The target is UPF0201 protein Mhar_1586 from Methanotrichaceae, possibly a single domain of it.

Target sequence: MIEVSLRAAVRPTESPEKVAGALEALFPGIEVDAEGGFISGRGGAASLAAFHRLLREQRILDTARSVMLQGVVADAVQFRLNKQAATVGRINFPPEEEPLGSIHVEIRGGPSLIDWLAPRTVDGKPIEEIELEDGDHV

Starting nanobody, numbered sequentially like the target: QVQLQESGGGLVQAGGSLRLSCAASGTISSFDPMGWYRQAPGKEREFVATIDSEGAANYADSVKGRFTISRDNAKNTVYLQMNSLKPEDTAVYYCAVDDYFSQRALYWGQGTQVTVSS

In silico complex, binder last:
Amino acid sequence: MIEVSLRAAVRPTESPEKVAGALEALFPGIEVDAEGGFISGRGGAASLAAFHRLLREQRILDTARSVMLQGVVADAVQFRLNKQAATVGRINFPPEEEPLGSIHVEIRGGPSLIDWLAPRTVDGKPIEEIELEDGDHV
Amino acid sequence: QVQLQESGGGLVQAGGSLRLSCAASGTISSFDPMGWYRQAPGKEREFVATIDSEGAANYADSVKGRFTISRDNAKNTVYLQMNSLKPEDTAVYYCAVDDYFSQRALYWGQGTQVTVSS
């Protein structure tokens, strides 16, 4: 149901291991692979658990919702995350190109994905927490 | 629909330089890299260089240090500066727009001939 794809460049001044660690810090359990100056990551719904929690702990749901809505492409949501912030387990949505490049994220998860990740808020708190539709219907 | 228009190919002596350019028209994702591939007679098309919208470049080993890719995001234009050209660089050079996550080319230019004489 949910498909998560991550990709980040490894700049000449960076350690591949640190870049992989940044991906894993925000998306624990993501399967990473190094390929030609990049670190790629793939995962499912389980890899979003920490990211979903961190959005709420950092009280950034409004920003996340705005960024994700602007990043809708066909049946996916695409956005960027600050690579350095990710190394210390923090979510940051950069407004423009970063000197060392960003973590590029694509999530496929159906029409309710954004409402699940980043619901509308009042005073920074979700009005309603939803559950994703059960795509594994039995 | 995306259209890619290439320019800058030609005939050059070994050790010389050429600068290729490729402008994309139409709608492309701001994530999608632009780049260059080449195909020599009787060979498969091979990767040369790509650059993403944030300036992360990647090169084939055979051109690293001799070729430089750059990008003007405002014009959706990519450039390939080719220095120290060798006869082995003779090929048709194709501009491409790749999907960032799959790395598959989504759109191709028609190609421009580069011929390096000894």

Every structure and every verdict on binding here comes from computation, not from experiment.

## Round 1: Tyr100Glu

What does Tyr100Glu do in the binder's CDR3 loop?

Result: Predicted binding is improved. The starting design cannot be placed reliably on the target, whereas the mutant settles with Glu100 against the target's Arg7 and His104, hydrogen bonding to the histidine. An acidic side chain plausibly suits these basic and polar neighbours. This design becomes the incumbent, the best so far.

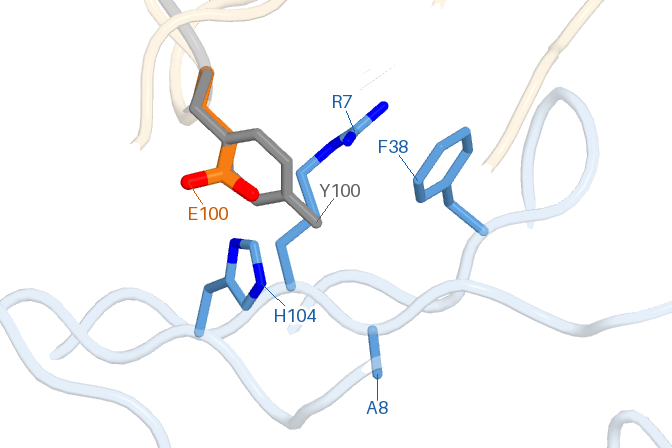
Tyr100Glu near target Arg7, Phe38 and His104, with the old side chain gray, the new one orange and target residues blue. Throughout, dashed lines are the polar contacts of just the one model drawn; some don't hold up in repeat predictions, and the text doesn't count them.

## Round 2: Pro33Glu

How does Pro33Glu, in CDR1, compare?

Result: The mutation is predicted to boost binding greatly. Pro33 has no consistent partner, but Glu33 forms a salt bridge with the target's Arg7, the likely source of the gain. CDR3 also adjusts: binder Phe101 leaves target Leu6 and Arg7 for Gln78, and binder Gln103 lets go of Arg7. The incumbent now carries Tyr100Glu + Pro33Glu.

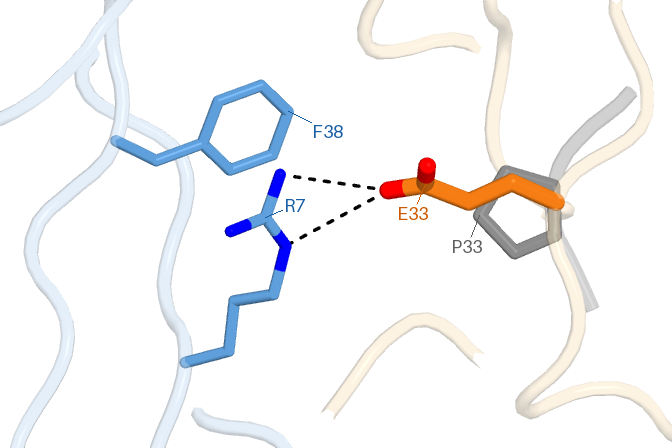
Pro33Glu with target Arg7 and Phe38.

## Round 3: Glu100Tyr

With Glu33 in place, what follows from the CDR3 reversal Glu100Tyr?

Result: The design ranks far worse. Tyrosine still touches the target's Arg7 and His104 and adds Phe38, but the hydrogen bond to His104 disappears. Elsewhere, binder Phe101 regains target Leu6, while binder Glu54 loses target Glu97. Glutamate's polar fit seems to matter more than a ring's extra surface, and Glu100 stays.

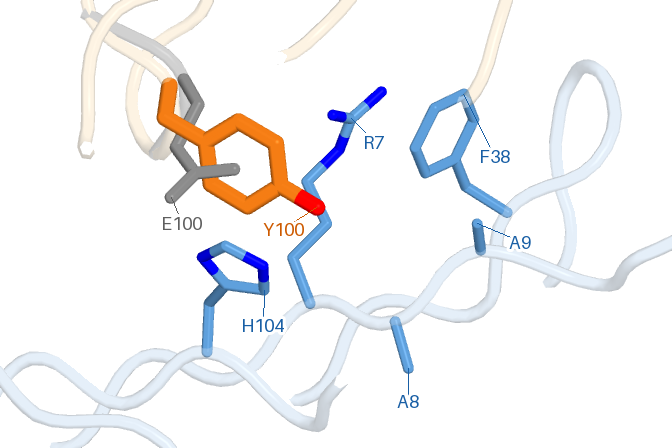
Glu100Tyr with target Arg7, Ala9, Phe38 and His104.

## Round 4: Ala57Pro

How does the binder respond to Ala57Pro in CDR2?

Result: It outperforms the incumbent in silico. Ala57 makes no lasting contact, and Pro57 only grazes the target's Gly36 and Phe38. So light a touch hardly explains the gain; proline's restricted backbone may instead hold the loop in a useful shape. Pro57 joins the incumbent.

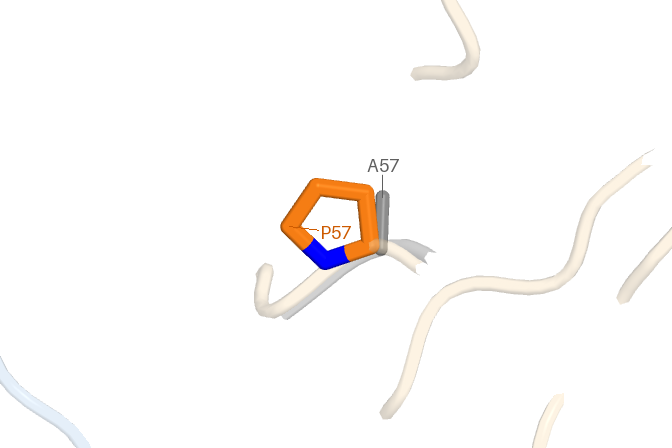
Ala57Pro, with no target residue near enough to draw.

## Round 5: Ala56Ile

What happens when Ala56Ile enlarges the neighbouring CDR2 side chain?

Result: Predicted binding is reduced. Ala56 rests against the target's Phe38, and isoleucine extends that contact to target Ala9, Arg11, Leu100 and Gly101. Binder Glu54 gains packing with target Arg80, while binder Phe101 trades target Gln78 for Arg7. The extra bulk may nudge the interface out of its preferred fit, so touching more need not help. Ala56 is kept.

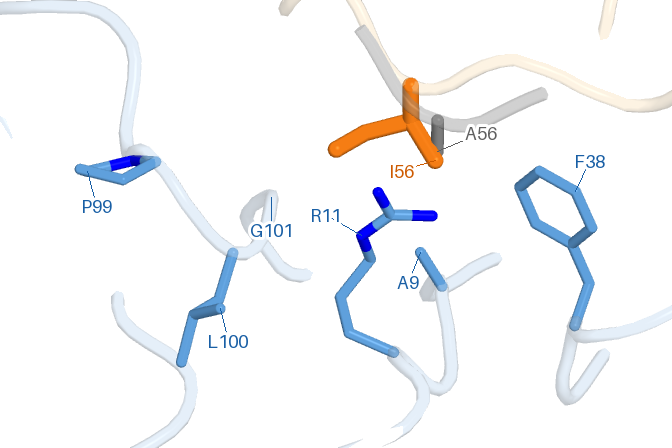
Ala56Ile with target Ala9, Arg11, Phe38, Leu100 and Gly101.

## Round 6: Asn58Asp

What is the effect of adding a charge to CDR2 with Asn58Asp?

Result: The mutant is much less likely to bind, by the model. Asn58 lies against the target's Gly36, whereas the similarly shaped aspartate holds no regular contact. A charge may be costly where it finds no partner. Asn58 remains.

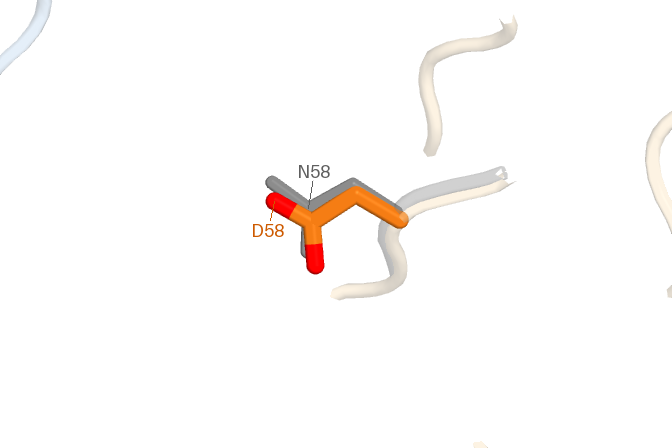
Asn58Asp, with the old binder overlaid on the new pose and no target residue close enough to show.

## Round 7: Pro57Ile

Where does Pro57Ile leave the CDR2 loop?

Result: It underperforms by a wide margin in silico. Proline's faint contact with target Gly36 and Phe38 vanishes, and isoleucine finds nothing in its place. Since both the smaller alanine and the larger isoleucine trail proline, backbone shape looks more important here than hydrophobic bulk. The incumbent keeps Pro57.

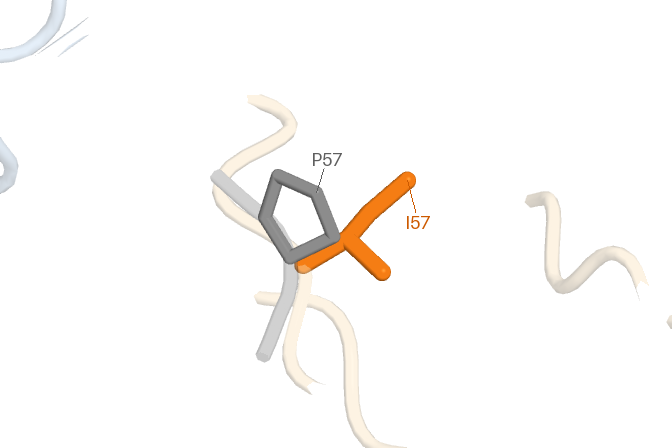
Pro57Ile, with no target residue within drawing range.

## Round 8: Ser53Tyr

What comes of placing a ring in CDR2 through Ser53Tyr?

Result: Predicted binding is essentially unchanged. Ser53 brushes the target's Glu97 and His104, while tyrosine leans more fully on Glu97. Binder Ser30 gains backbone and side-chain hydrogen bonds to target Arg80, but binder Glu54 loses its salt bridge to that arginine. These changes may cancel out, and the incumbent retains Ser53.

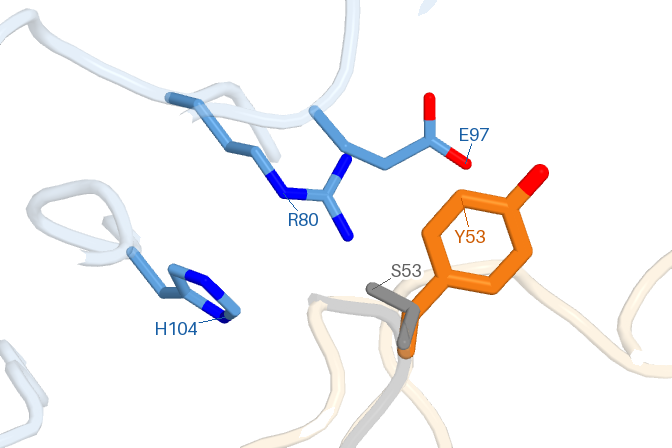
Ser53Tyr with target Arg80, Glu97 and His104.

## Round 9: Phe31Trp

How does Phe31Trp, exchanging one aromatic for another in CDR1, fare?

Result: The mutation is predicted to diminish binding sharply. Both rings sit against the target's Gln78, Phe79, Arg80 and His104, so their own contacts do not explain the drop. Binder Phe101, however, loses its backbone hydrogen bond to target Arg42, suggesting that the larger ring disturbs how CDR3 sits. Phe31 stays.

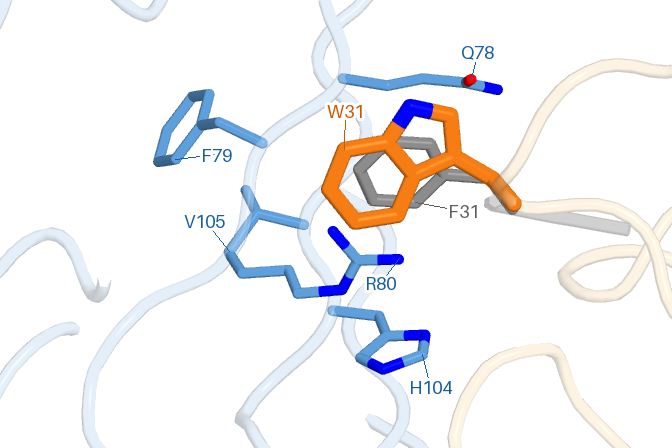
Phe31Trp with target Gln78, Phe79, Arg80 and His104.

## Round 10: Ser30Gln

What does the longer polar side chain of Ser30Gln do in CDR1?

Result: The design ranks worse. Ser30 only skims the target's His104, whereas glutamine hydrogen bonds to target Arg80. The contacts leave this decline unexplained, though it shows that a new hydrogen bond does not guarantee a better prediction. Ser30 is retained.

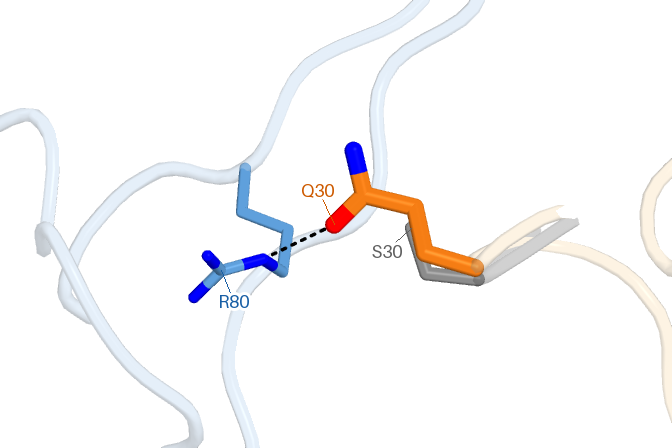
Ser30Gln with target Arg80.

## Round 11: Phe101Leu

How does CDR3 respond to the aliphatic substitution Phe101Leu?

Result: Predicted binding is greatly reduced. Binder Phe101 nestles among the target's Ser5, Gln78, His104, Val105 and Glu106, with its backbone hydrogen bonded to target Arg42. With leucine, the model no longer finds a dependable binding arrangement. Hydrophobicity alone appears insufficient, and this stretch of strands may need a broad, flat ring. Phe101 stays.

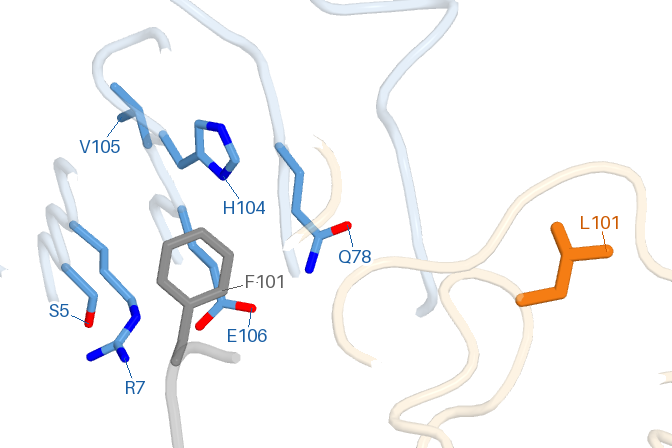
Phe101Leu overlaid on the earlier design's pose, with target Ser5, Gln78, His104, Val105 and Glu106.

## Round 12: Ala56Asn

What happens when Ala56Asn puts a polar group in CDR2?

Result: This variant is far less likely to bind, by the model. Alanine's methyl group meets the target's Phe38, but with asparagine the binder's whole placement becomes uncertain. The amide is probably both too large and too polar for this spot. The incumbent keeps Ala56.

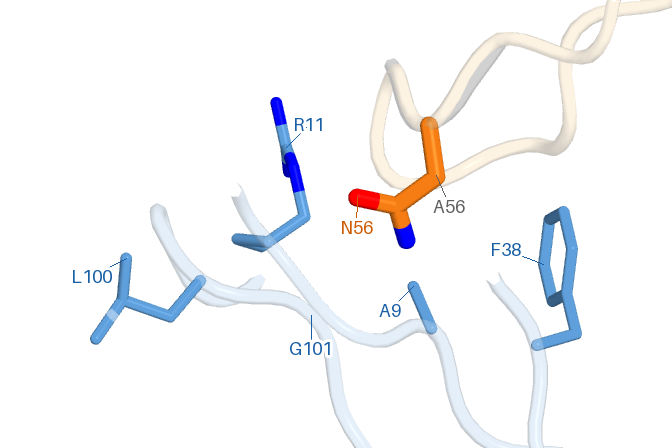
Ala56Asn superposed on the earlier design's pose, with target Ala9, Arg11, Phe38 and Leu100.

## Round 13: Phe31Leu

What follows from Phe31Leu, a smaller hydrophobic residue in CDR1?

Result: The mutant ranks far worse. Phenylalanine covers the target's Gln78, Phe79, Arg80 and His104, while the leucine version yields no trustworthy complex. Taken with the tryptophan result, this suggests a site that is particular about both size and shape. Phe31 remains.

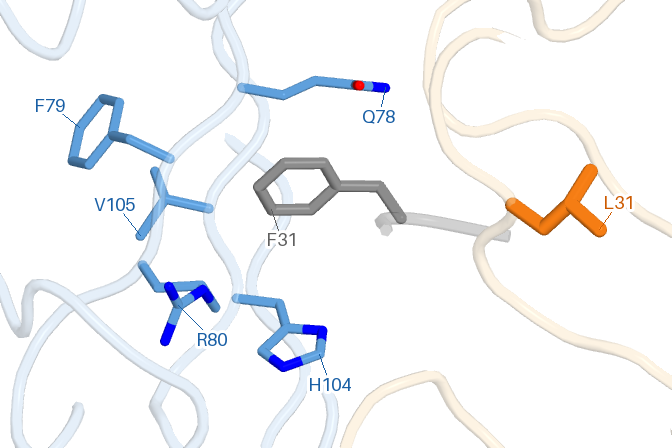
Phe31Leu laid over the earlier design's pose, with target Gln78, Phe79, Arg80 and His104.

## Round 14: Phe101Lys

What does Phe101Lys do by introducing a positive charge into CDR3?

Result: It is predicted to diminish binding severely. Lysine could in principle pair with the target's Glu106, one of the ring's neighbours, yet the model cannot dock this variant with any certainty. A flexible, charged chain seems a poor substitute for the ring's packing. Phe101 is kept.

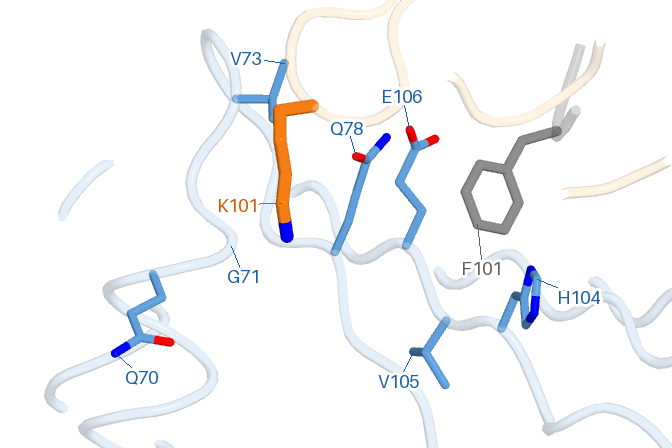
Phe101Lys overlaid on the earlier design's pose, with target Gln78, His104, Val105 and Glu106.

## Round 15: Ala56Gly

How does removing a CDR2 methyl group with Ala56Gly play out?

Result: The design underperforms heavily in silico. Contact with the target's Phe38 is lost, leaving only a glancing touch on target Arg11, and glycine may also loosen the loop. With isoleucine and asparagine trailing too, a methyl group seems the best match. Ala56 stays.

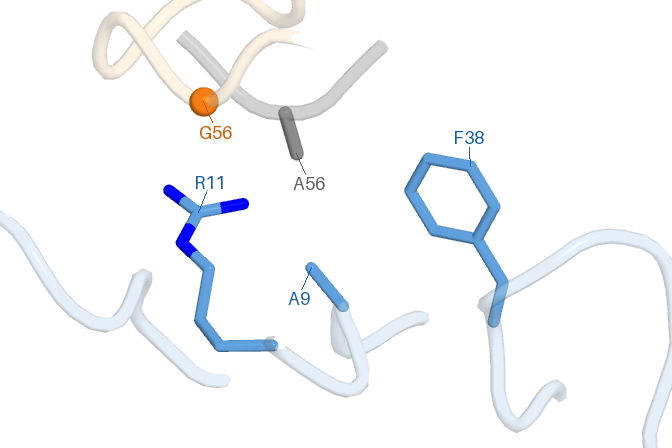
Ala56Gly with target Ala9, Arg11 and Phe38.

## Round 16: Phe101His

What is the effect of Phe101His, a different ring in CDR3?

Result: Predicted binding is strongly reduced. Phenylalanine's seat around the target's His104 and Val105 gives way to an unresolved binding mode. Histidine is flat but smaller and more polar, so, considering leucine and lysine too, the site appears to need a ring that is also hydrophobic. The incumbent stands.

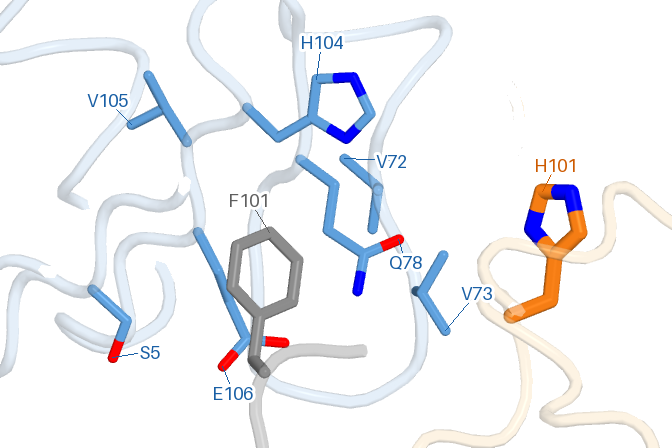
Phe101His superposed on the earlier design's pose, with target Ser5, Gln78, His104, Val105 and Glu106.

## What the target wants

The best design is Pro33Glu + Ala57Pro + Tyr100Glu, which ranks far better than the start and has a confidently modelled interface.

Final sequence: QVQLQESGGGLVQAGGSLRLSCAASGTISSFDEMGWYRQAPGKEREFVATIDSEGAPNYADSVKGRFTISRDNAKNTVYLQMNSLKPEDTAVYYCAVDDEFSQRALYWGQGTQVTVSS

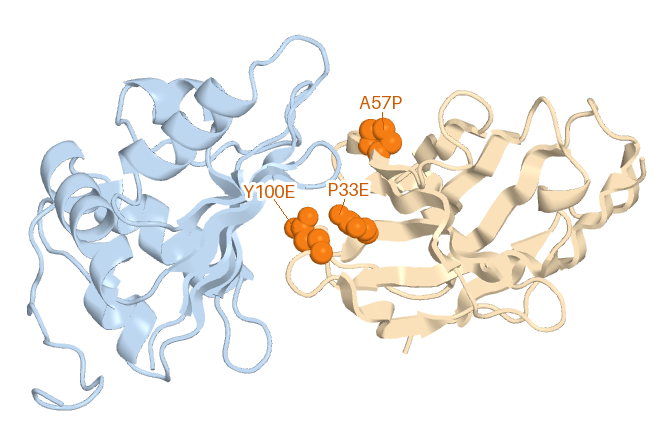
The final complex, with the target pale blue, the binder pale orange and side chains that differ from the start as orange spheres.

The predictions favor two phenylalanines against the target's strands: binder Phe31 at target Gln78, Phe79 and Arg80, and binder Phe101 at target Ser5, Gln78, Val105 and Glu106, both also touching His104. Around them, they favor glutamates: binder Glu33 pairs with target Arg7, and binder Glu100 hydrogen bonds to target His104. Binder Glu54, never mutated, forms a salt bridge with target Arg80 and hydrogen bonds to target Glu98, Ser102 and His104. Binder Asp99 lies near the like-charged target Glu106, a possible liability that remains untested.

Near the target's Gly36 and Phe38, the model prefers a small nonpolar Ala56, a rigid Pro57 and a neutral Asn58 on the binder. Binder position 53 tolerates serine or tyrosine. The predictions argue against replacing either phenylalanine, enlarging or shrinking Ala56, and introducing glutamine at 30, isoleucine at 57, aspartate at 58 or tyrosine at 100.